Mutational analysis of an antibody Fv designed against Salmolysin

The surface of Salmolysin (Rhizobium/Agrobacterium group) covered by the antibody comprised an acidic loop, the helices on either side of it, a neighbouring loop and strand, and part of a further helix. Because all structures and binding effects described here were predicted by computation, experiments might give different results.

Target sequence: MDSGAYLASQLAKGFARSLQQRAARLGFSPGQFPVLLELWAEDGLTQKQLLARVDIEQATMANTLARMARDGLIDRRPHPSDKRAQLIFLTDKAKGMEDDAIEAAREADLALFQGFKSFERELTLEYIRRLLDNAKKL

Starting Fv: VH: EVQLQQSGPELVQPGASVKISCKTSGYKLYRQYIHWVKQSHGKSLEWIGGINALLRSASYKQSFKDKATLTVDKSSSTAYMELNSLTSEDSAVYYCATKKFAYWGQGTLVTVSA VL: DILLTQSPAILSVSPGERVSFSCRASQSVYNVLHWFQQRINGSPRLLIEYASKLASGIPSRFSGSGSGTDFTLTINSVESEDIADYYCQQNYDEPLTFGSGTKLEIK

Predicted structure:
């Protein structure tokens, strides 16, 4: 099937499978990784701010944050009466795994590029970025 | 300790472009979110946008989406903001900031004149 | 966009006096409001984060209070080095916004 939508969907599943075992050993799931990447860059964000930076549905974000809290990756701080006003901070566990998690993701990524020359990988990523840029305009 | 050093002042003509640099020192640039802020004529501060250096993913205030382009160069630990199609209304001091605005660059004066 | 209105535009006080700066948000930002000091020709300096938490290295004469839409920065005993512009900033929703500022003058 030469559908871009189909191929992209199958590729996303492949990246997730490649990351899954490594992520599990470190204590996170592939679905949590985009949120971790934003919080490692800047901590203490609201759910609304995370939604602005991670392009997922509000209900999916809420479920992801709840699971991350149960997994000991985040703490929610002040305003317990309004959960959307709560700030989301990384725990020491999540802060401590940053280097290992980024390396695990890099290794998982490289597994899918096995047999590619360096310039081929870079070109593939560039085209994917161009497609993502076009998608943001819709 | 995070320190931000910006490029020097720019005097440019209308219609030109300018690229402001913000060199970071401290922990690695690719683990930082870098904000950019405009301050016109001794006025209040206006957020332009920010960039996650690792993802190379930028967010912009709507009014700046066609004006500013945010990039990073990990090899030199430098973030950049390019302003295009300059007009006199773009004359301002521009700041980079990180760690939720706990650390600021010294500012870059851009003057657009005929 | 969340508008932050600061009043008054200028505060003029004598050394040692207590002074308060007002910031009003156009909608609730809960406690996600920060205060900055900017001296002439200087970069902004973080004073208060999350409405009331004193930032690292900031003298205890500075304090902040408020939540929702109404916020106050207070200097208990103004010193000459406090001559500056003061800004509030909300970090609740993008675009991030700053208030119009209040200039502190010392008589």
């Amino acid at each position: 099937m030469d559908s871009g939508a189909y191929l992209a969907s199958q590729l996303a599943k492949g990246f997730a499978r490649s990351l899954q075992q490594r992520a599990a050993r470190l204590g996170f799931s592939p679905g949590q990784f985009p949120v971790l990447l934003e919080l490692w860059a800047e901590d203490g964000l609201t759910q609304k701010q995370l939604l602005a930076r991670v392009d997922i549905e509000q209900a999916t974000m809420a479920n992801t944050l709840a699971r991350m809290a149960r997994d000991g990756l985040i703490d929610r701080r002040p305003h317990p009466s309004d959960k959307r006003a709560q700030l989301i901070f990384l725990t020491d566990k999540a802060k401590g795994m940053e280097d290992d998690a980024i390396e695990a993701a890099r290794e998982a990524d490289l597994a899918l590029f096995q047999g590619f020359k360096s310039f081929e990988r870079e070109l593939t990523l560039e085209y994917i970025r161009r497609l993502l840029d076009n998608a943001k305009k819709l | 300790e995070v320190q931000l050093q910006q490029s020097g002042p720019e005097l440019v003509q209308p219609g030109a472009s300018v690229k402001i640099s913000c060199k970071t020192s401290g922990y690695k640039l690719y683990r930082q979110y870098i904000h950019w802020v405009k301050q016109s004529h001794g006025k209040s501060l206006e957020w332009i946008g920010g960039i996650n250096a690792l993802l190379r993913s930028a967010s912009y205030k709507q009014s700046f989406k066609d004006k500013a382009t945010l990039t990073v160069d990990k090899s030199s630990s430098t973030a950049y903001m390019e302003l295009n199609s300059l007009t006199s209304e773009d004359s301002a001091v521009y700041y980079c900031a990180t760690k939720k605005f706990a650390y600021w660059g010294q500012g870059t004066l851009v003057t657009v004149s005929a | 966009d969340i508008l932050l209105t600061q009043s008054p535009a200028i505060l003029s006080v004598s050394p040692g006096e207590r002074v308060s700066f007002s910031c009003r948000a156009s909608q609730s930002v809960y406690n996600v409001l920060h205060w900055f000091q900017q001296r002439i020709n200087g970069s902004p300096r973080l004073l208060i984060e999350y409405a009331s938490k004193l930032a690292s290295g900031i003298p205890s004469r500075f304090s902040g209070s408020g939540s929702g839409t109404d916020f106050t920065l207070t200097i208990n005993s103004v010193e000459s080095e406090d001559i500056a512009d003061y800004y509030c900033q909300q970090n609740y929703d993008e675009p991030l916004t700053f208030g119009s500022g209040t200039k502190l003058e010392i008589k």

Residues were numbered sequentially along each chain. HC and LC mark the antibody's heavy and light chains, and residues without a prefix belong to the target. Each round was compared with the parent, the best design up to that point.

In round 1, HC K100T + LC Y30G + LC N31D ranked far worse than the starting design and was discarded. HC Lys100 had lain against the acidic Glu42 and Asp43, LC Tyr30 had hydrogen-bonded to Asp82 and contacted Ala85, and LC Asn31 had only grazed the target. The variant could not be placed reliably, but removing a positive charge and an aromatic ring plausibly weakened both sites.

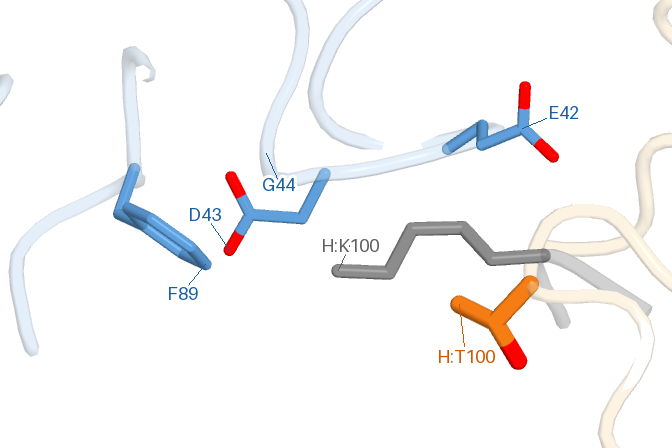
HC K100T overlaid on the parent's pose near Glu42 and Asp43, with the old side chain in gray, the new one in orange and target residues in blue. Only one of the repeated predictions is pictured each time, with dashes for its possible hydrogen bonds; the discussion ignores those that don't recur across predictions.

With HC R31L + LC N91Y in round 2, predicted affinity decreased sharply. HC Arg31 had formed a salt bridge with Asp99, which leucine cannot do, and LC Asn91 had made a backbone hydrogen bond to Gln49. No dependable model emerged to show which change mattered.

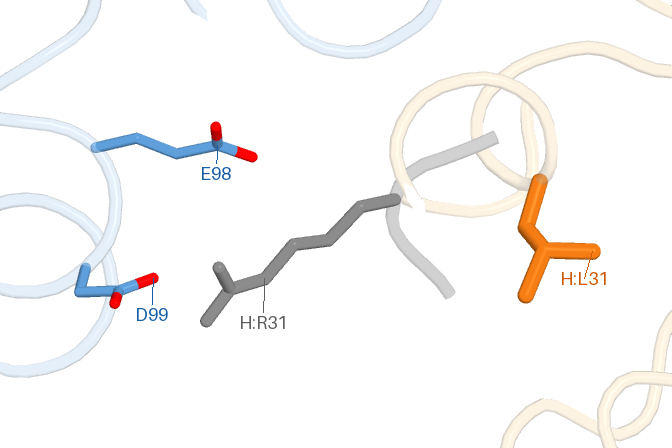
HC R31L overlaid on the parent's pose beside Glu98 and Asp99.

In round 3, LC Y30I + LC Y92D outperformed the parent in silico and replaced it. LC Ile30 gave up the hydrogen bond to Asp82 and rested against His79 and Ala85. LC Asp92 exchanged the tyrosine's packing against Thr46 and Ala85 for a backbone hydrogen bond to Thr46, and took over the Lys48 salt bridge from LC Asp93. Nearby, LC Tyr50 gained a hydrogen bond to the Gly44 backbone, and LC Glu94 replaced LC Asn91 as the partner of Gln49. The benefit may have come from this rearrangement as a whole.

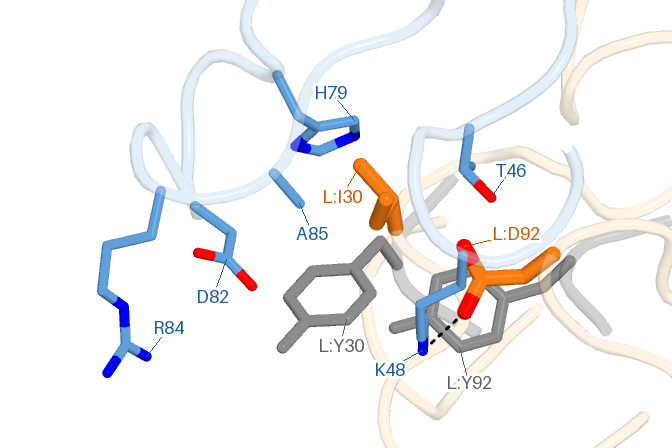
LC Y30I + LC Y92D with Thr46, Lys48, His79, Asp82 and Ala85.

Round 4 tested HC R31D + LC N91Q, which was far inferior by the score. In the parent, HC Arg31 paired with Glu98 and Asp99 and contacted Ile102, whereas LC Asn91 hardly reached the target. The variant's binding mode was uncertain, but an aspartate facing two carboxylates would probably be repelled.

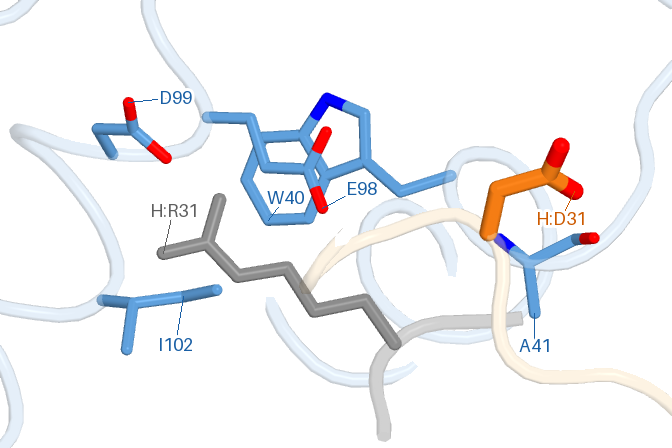
HC R31D overlaid on the parent's pose near Glu98, Asp99 and Ile102.

HC Y30F + HC Q32K ranked better in round 5 and was carried forward. HC position 30 made no stable target contact with either ring. HC Gln32 had merely brushed Ala41, while the longer lysine packed against it and hydrogen-bonded to the Trp40 backbone, a plausible source of the gain. LC Asn91 regained hydrogen bonding to Gln49, although HC Lys100 lost its backbone bond to Glu42 and a salt bridge with Asp43.

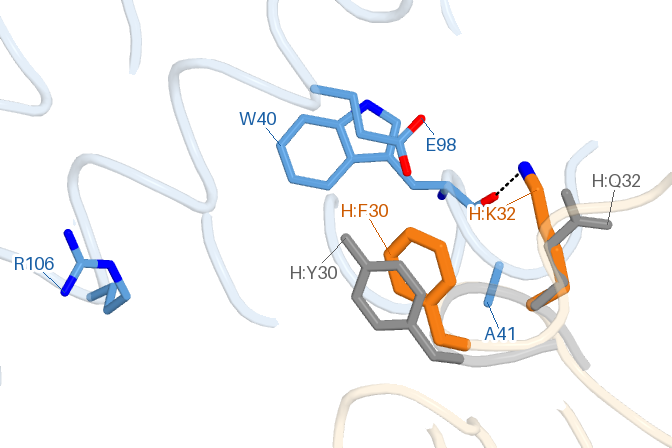
HC Y30F + HC Q32K with Trp40 and Ala41.

In round 6, HC N52Q + LC I30T underperformed heavily in silico. HC Asn52 had hydrogen-bonded to Glu38, and LC Ile30 had covered His79 and Ala85. A longer amide may have misaligned the bond, or the smaller, polar threonine may have packed poorly. No trustworthy complex was available to check either idea.

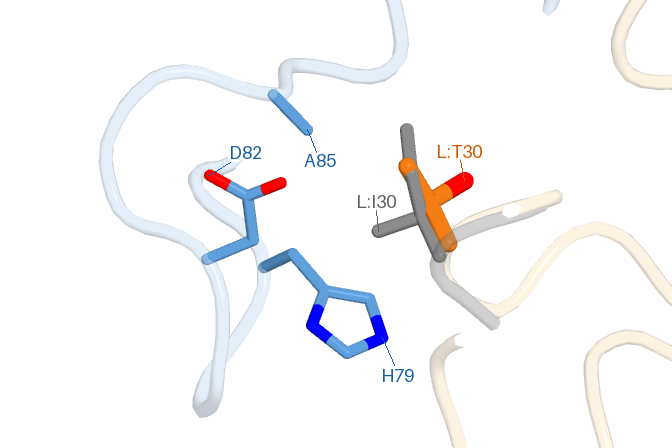
LC I30T overlaid on the parent's pose near His79, Asp82 and Ala85.

Round 7 combined HC R31Y + LC I30T + LC D92E, and predicted affinity decreased steeply. The mutations removed the charge that paired with Asp99, again shrank the side chain at His79 and Ala85, and lengthened the acid that engaged Thr46 and Lys48. The new contacts could not be established, and any of the three could have been responsible.

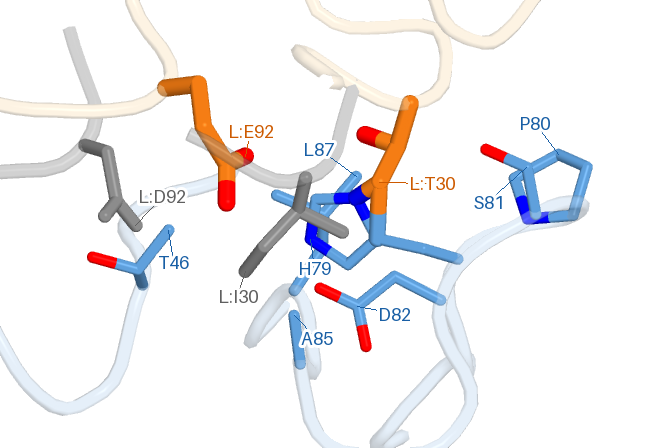
LC I30T + LC D92E with Thr46, His79 and Ala85.

In round 8, HC K32F + HC K100T ranked far worse. HC Lys32 had hydrogen-bonded to the Trp40 backbone and HC Lys100 to that of Asp43. Phenylalanine cannot donate such a bond and threonine has little reach, so both links were possibly lost, although the variant's placement remained unresolved.

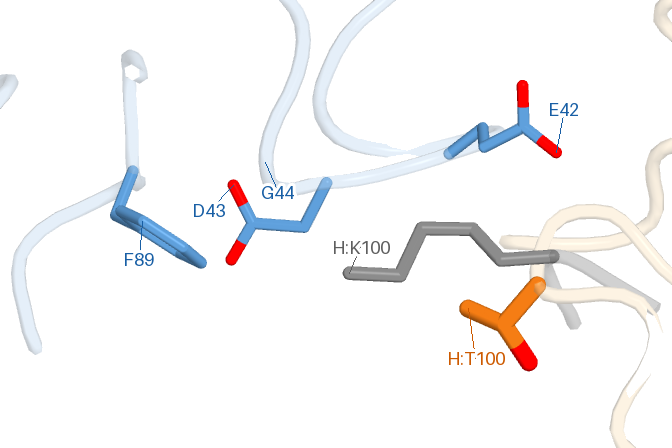
HC K100T overlaid on the parent's pose beside Glu42, Asp43 and Gly44.

With HC K99G + LC A55K in round 9, predicted affinity increased, giving a new parent. Neither position contacted the target consistently before or after. A backbone hydrogen bond appeared between HC Leu55 and Arg129, but contacts at the mutated sites did not explain the result.

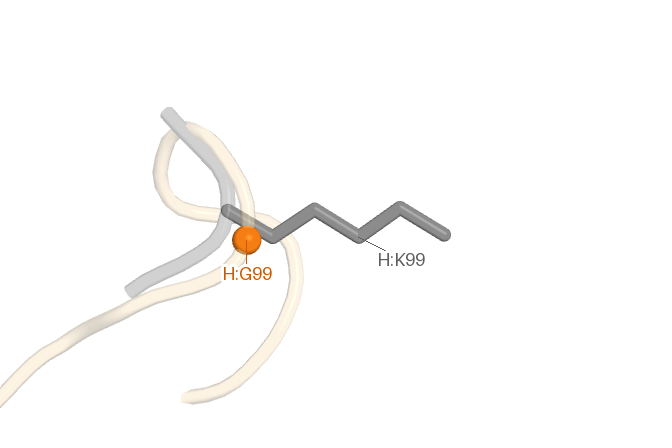
HC K99G, with no target residue near enough to be drawn.

HC Y33W + HC N52R, in round 10, was inferior by the score. HC Trp33 still lay against Ala41 and Glu42 but lacked the tyrosine's main-chain hydrogen bond with Ala41 and its contact with Arg53. HC Arg52 kept a bond to the Leu37 backbone and turned the Glu38 hydrogen bond into a salt bridge. Other polar contacts formed, yet HC Leu54 left Ile102 and LC Asp92 lost its bond to Thr46, suggesting that the bulkier pair shifted a close fit.

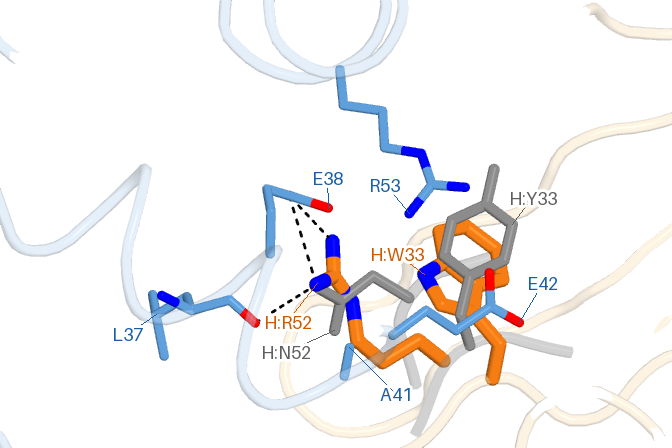
HC Y33W + HC N52R with Leu37, Glu38, Ala41, Glu42 and Arg53.

In round 11, HC R56K + LC Y50F + LC D93M ranked about level with the parent, which was retained. HC Lys56 avoided the arginine's like-charge approach to Arg129. LC Phe50 lost the hydrogen bond to Gly44 but stayed against Leu87 and Phe89, and LC Met93 contacted Lys48 as the aspartate had. Either each change was tolerated or their effects cancelled.

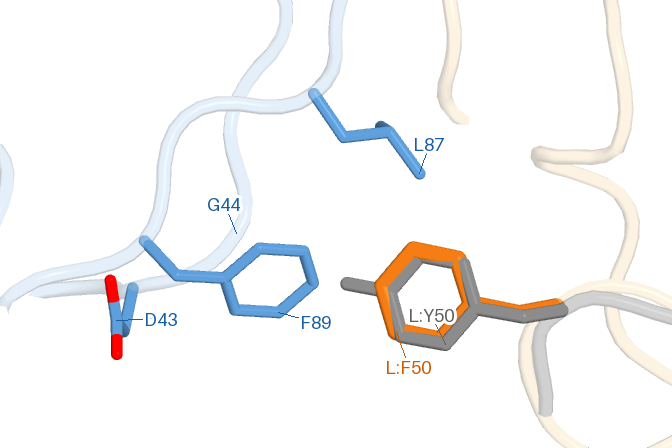
LC Y50F with Gly44, Leu87 and Phe89.

Round 12 introduced HC K32Q + HC S57T, which underperformed in silico. Restoring glutamine removed the bond to Trp40 and most of the contact with Ala41, while HC position 57 stayed marginal. Together with round 5, this pointed to a useful role for HC Lys32, although neither round isolated it.

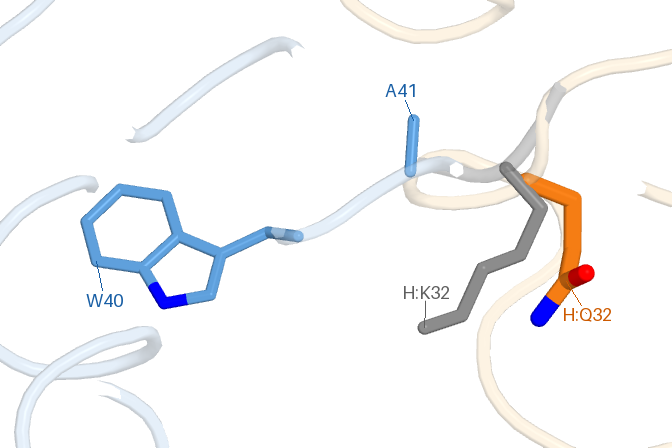
HC K32Q with Trp40 and Ala41.

For LC V32L + LC D92Q in round 13, predicted affinity decreased. LC Leu32 contacted Leu87 as valine had, but the neutral LC Gln92 lost both the Thr46 hydrogen bond and the Lys48 salt bridge. LC Asp93 picked up the latter, so the cost may have lain at Thr46, or in LC Tyr50 losing its bond to Gly44 and its packing against Phe89.

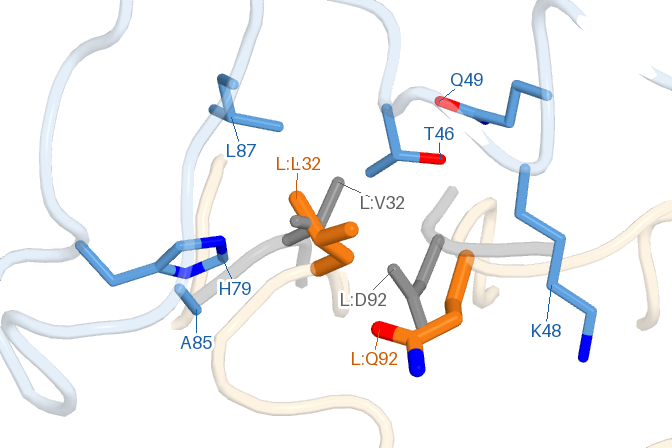
LC V32L + LC D92Q with Thr46, Lys48, Gln49 and Leu87.

In round 14, HC A53P + HC R56E + LC V32A was superior by the score and became the parent. HC Glu56 made no lasting contact but ended the close approach of a positive charge to Arg129. HC position 53 remained without a stable partner, though proline may have stiffened its loop. The smaller LC Ala32 largely withdrew from Leu87, which LC Ile30 now contacted, and HC Lys100 recovered its salt bridge with Asp43. The individual contributions could not be separated.

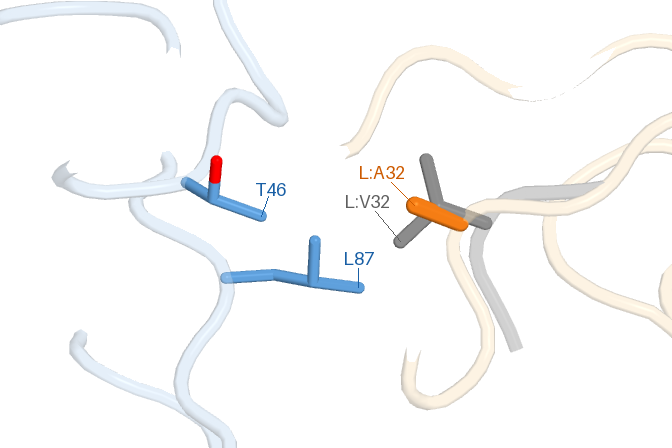
LC V32A with Thr46 and Leu87.

HC S57K + LC D92Y left predicted affinity about unchanged in round 15 and was not adopted. HC Lys57 hydrogen-bonded to the Arg53 backbone, whereas serine had only skimmed Glu38. LC Tyr92 packed against Thr46 in place of the aspartate's hydrogen bond, and the Lys48 salt bridge passed to LC Asp93. Gains and losses appeared to balance.

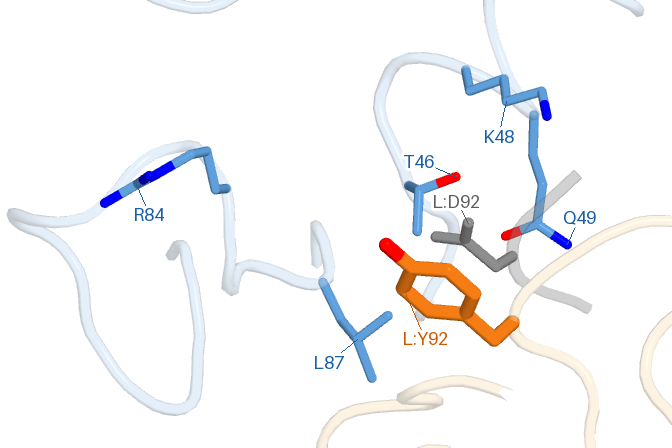
LC D92Y with Thr46, Lys48 and Gln49.

The best design came from round 14 and ranked far better than the start, with a confidently predicted interface. It carried HC Y30F + Q32K + A53P + R56E + K99G and LC Y30I + V32A + A55K + Y92D.

Final Fv: VH: EVQLQQSGPELVQPGASVKISCKTSGYKLFRKYIHWVKQSHGKSLEWIGGINPLLESASYKQSFKDKATLTVDKSSSTAYMELNSLTSEDSAVYYCATGKFAYWGQGTLVTVSA VL: DILLTQSPAILSVSPGERVSFSCRASQSVINALHWFQQRINGSPRLLIEYASKLKSGIPSRFSGSGSGTDFTLTINSVESEDIADYYCQQNDDEPLTFGSGTKLEIK

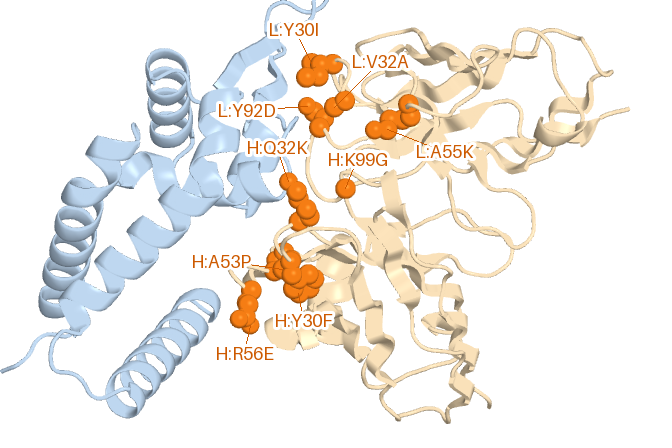
The final complex, with Salmolysin in pale blue, the Fv in pale orange and side chains that differ from the start as orange spheres.

Overall, the predictions favored long, basic heavy-chain residues facing the target's acids and backbone: HC Arg31 at Glu98 and Asp99, HC Lys100 at Glu42 and Asp43, and HC Lys32 at Trp40. Alongside these, the aromatic HC Tyr33 covered Ala41, Glu42 and Arg53, the polar HC His35 and HC Asn52 bonded to Glu42 and Glu38, and HC Leu54 and HC Leu55 supplied hydrophobic contacts with Ile102 and Leu37. On the light chain, they favored a hydrophobic residue at position 30 against Ala85 and Leu87, a small one at 32, an aromatic ring at 50 over Leu87 and Phe89, a residue at 92 that engaged Thr46, and acids within 92 to 94 for Lys48 and Arg53. Although mutations were only tested in combination, the predictions argued against removing the positive charge at HC 31, 32 or 100, enlarging HC 33 or 52, placing glycine or threonine at LC 30, or placing glutamine or glutamate at LC 92.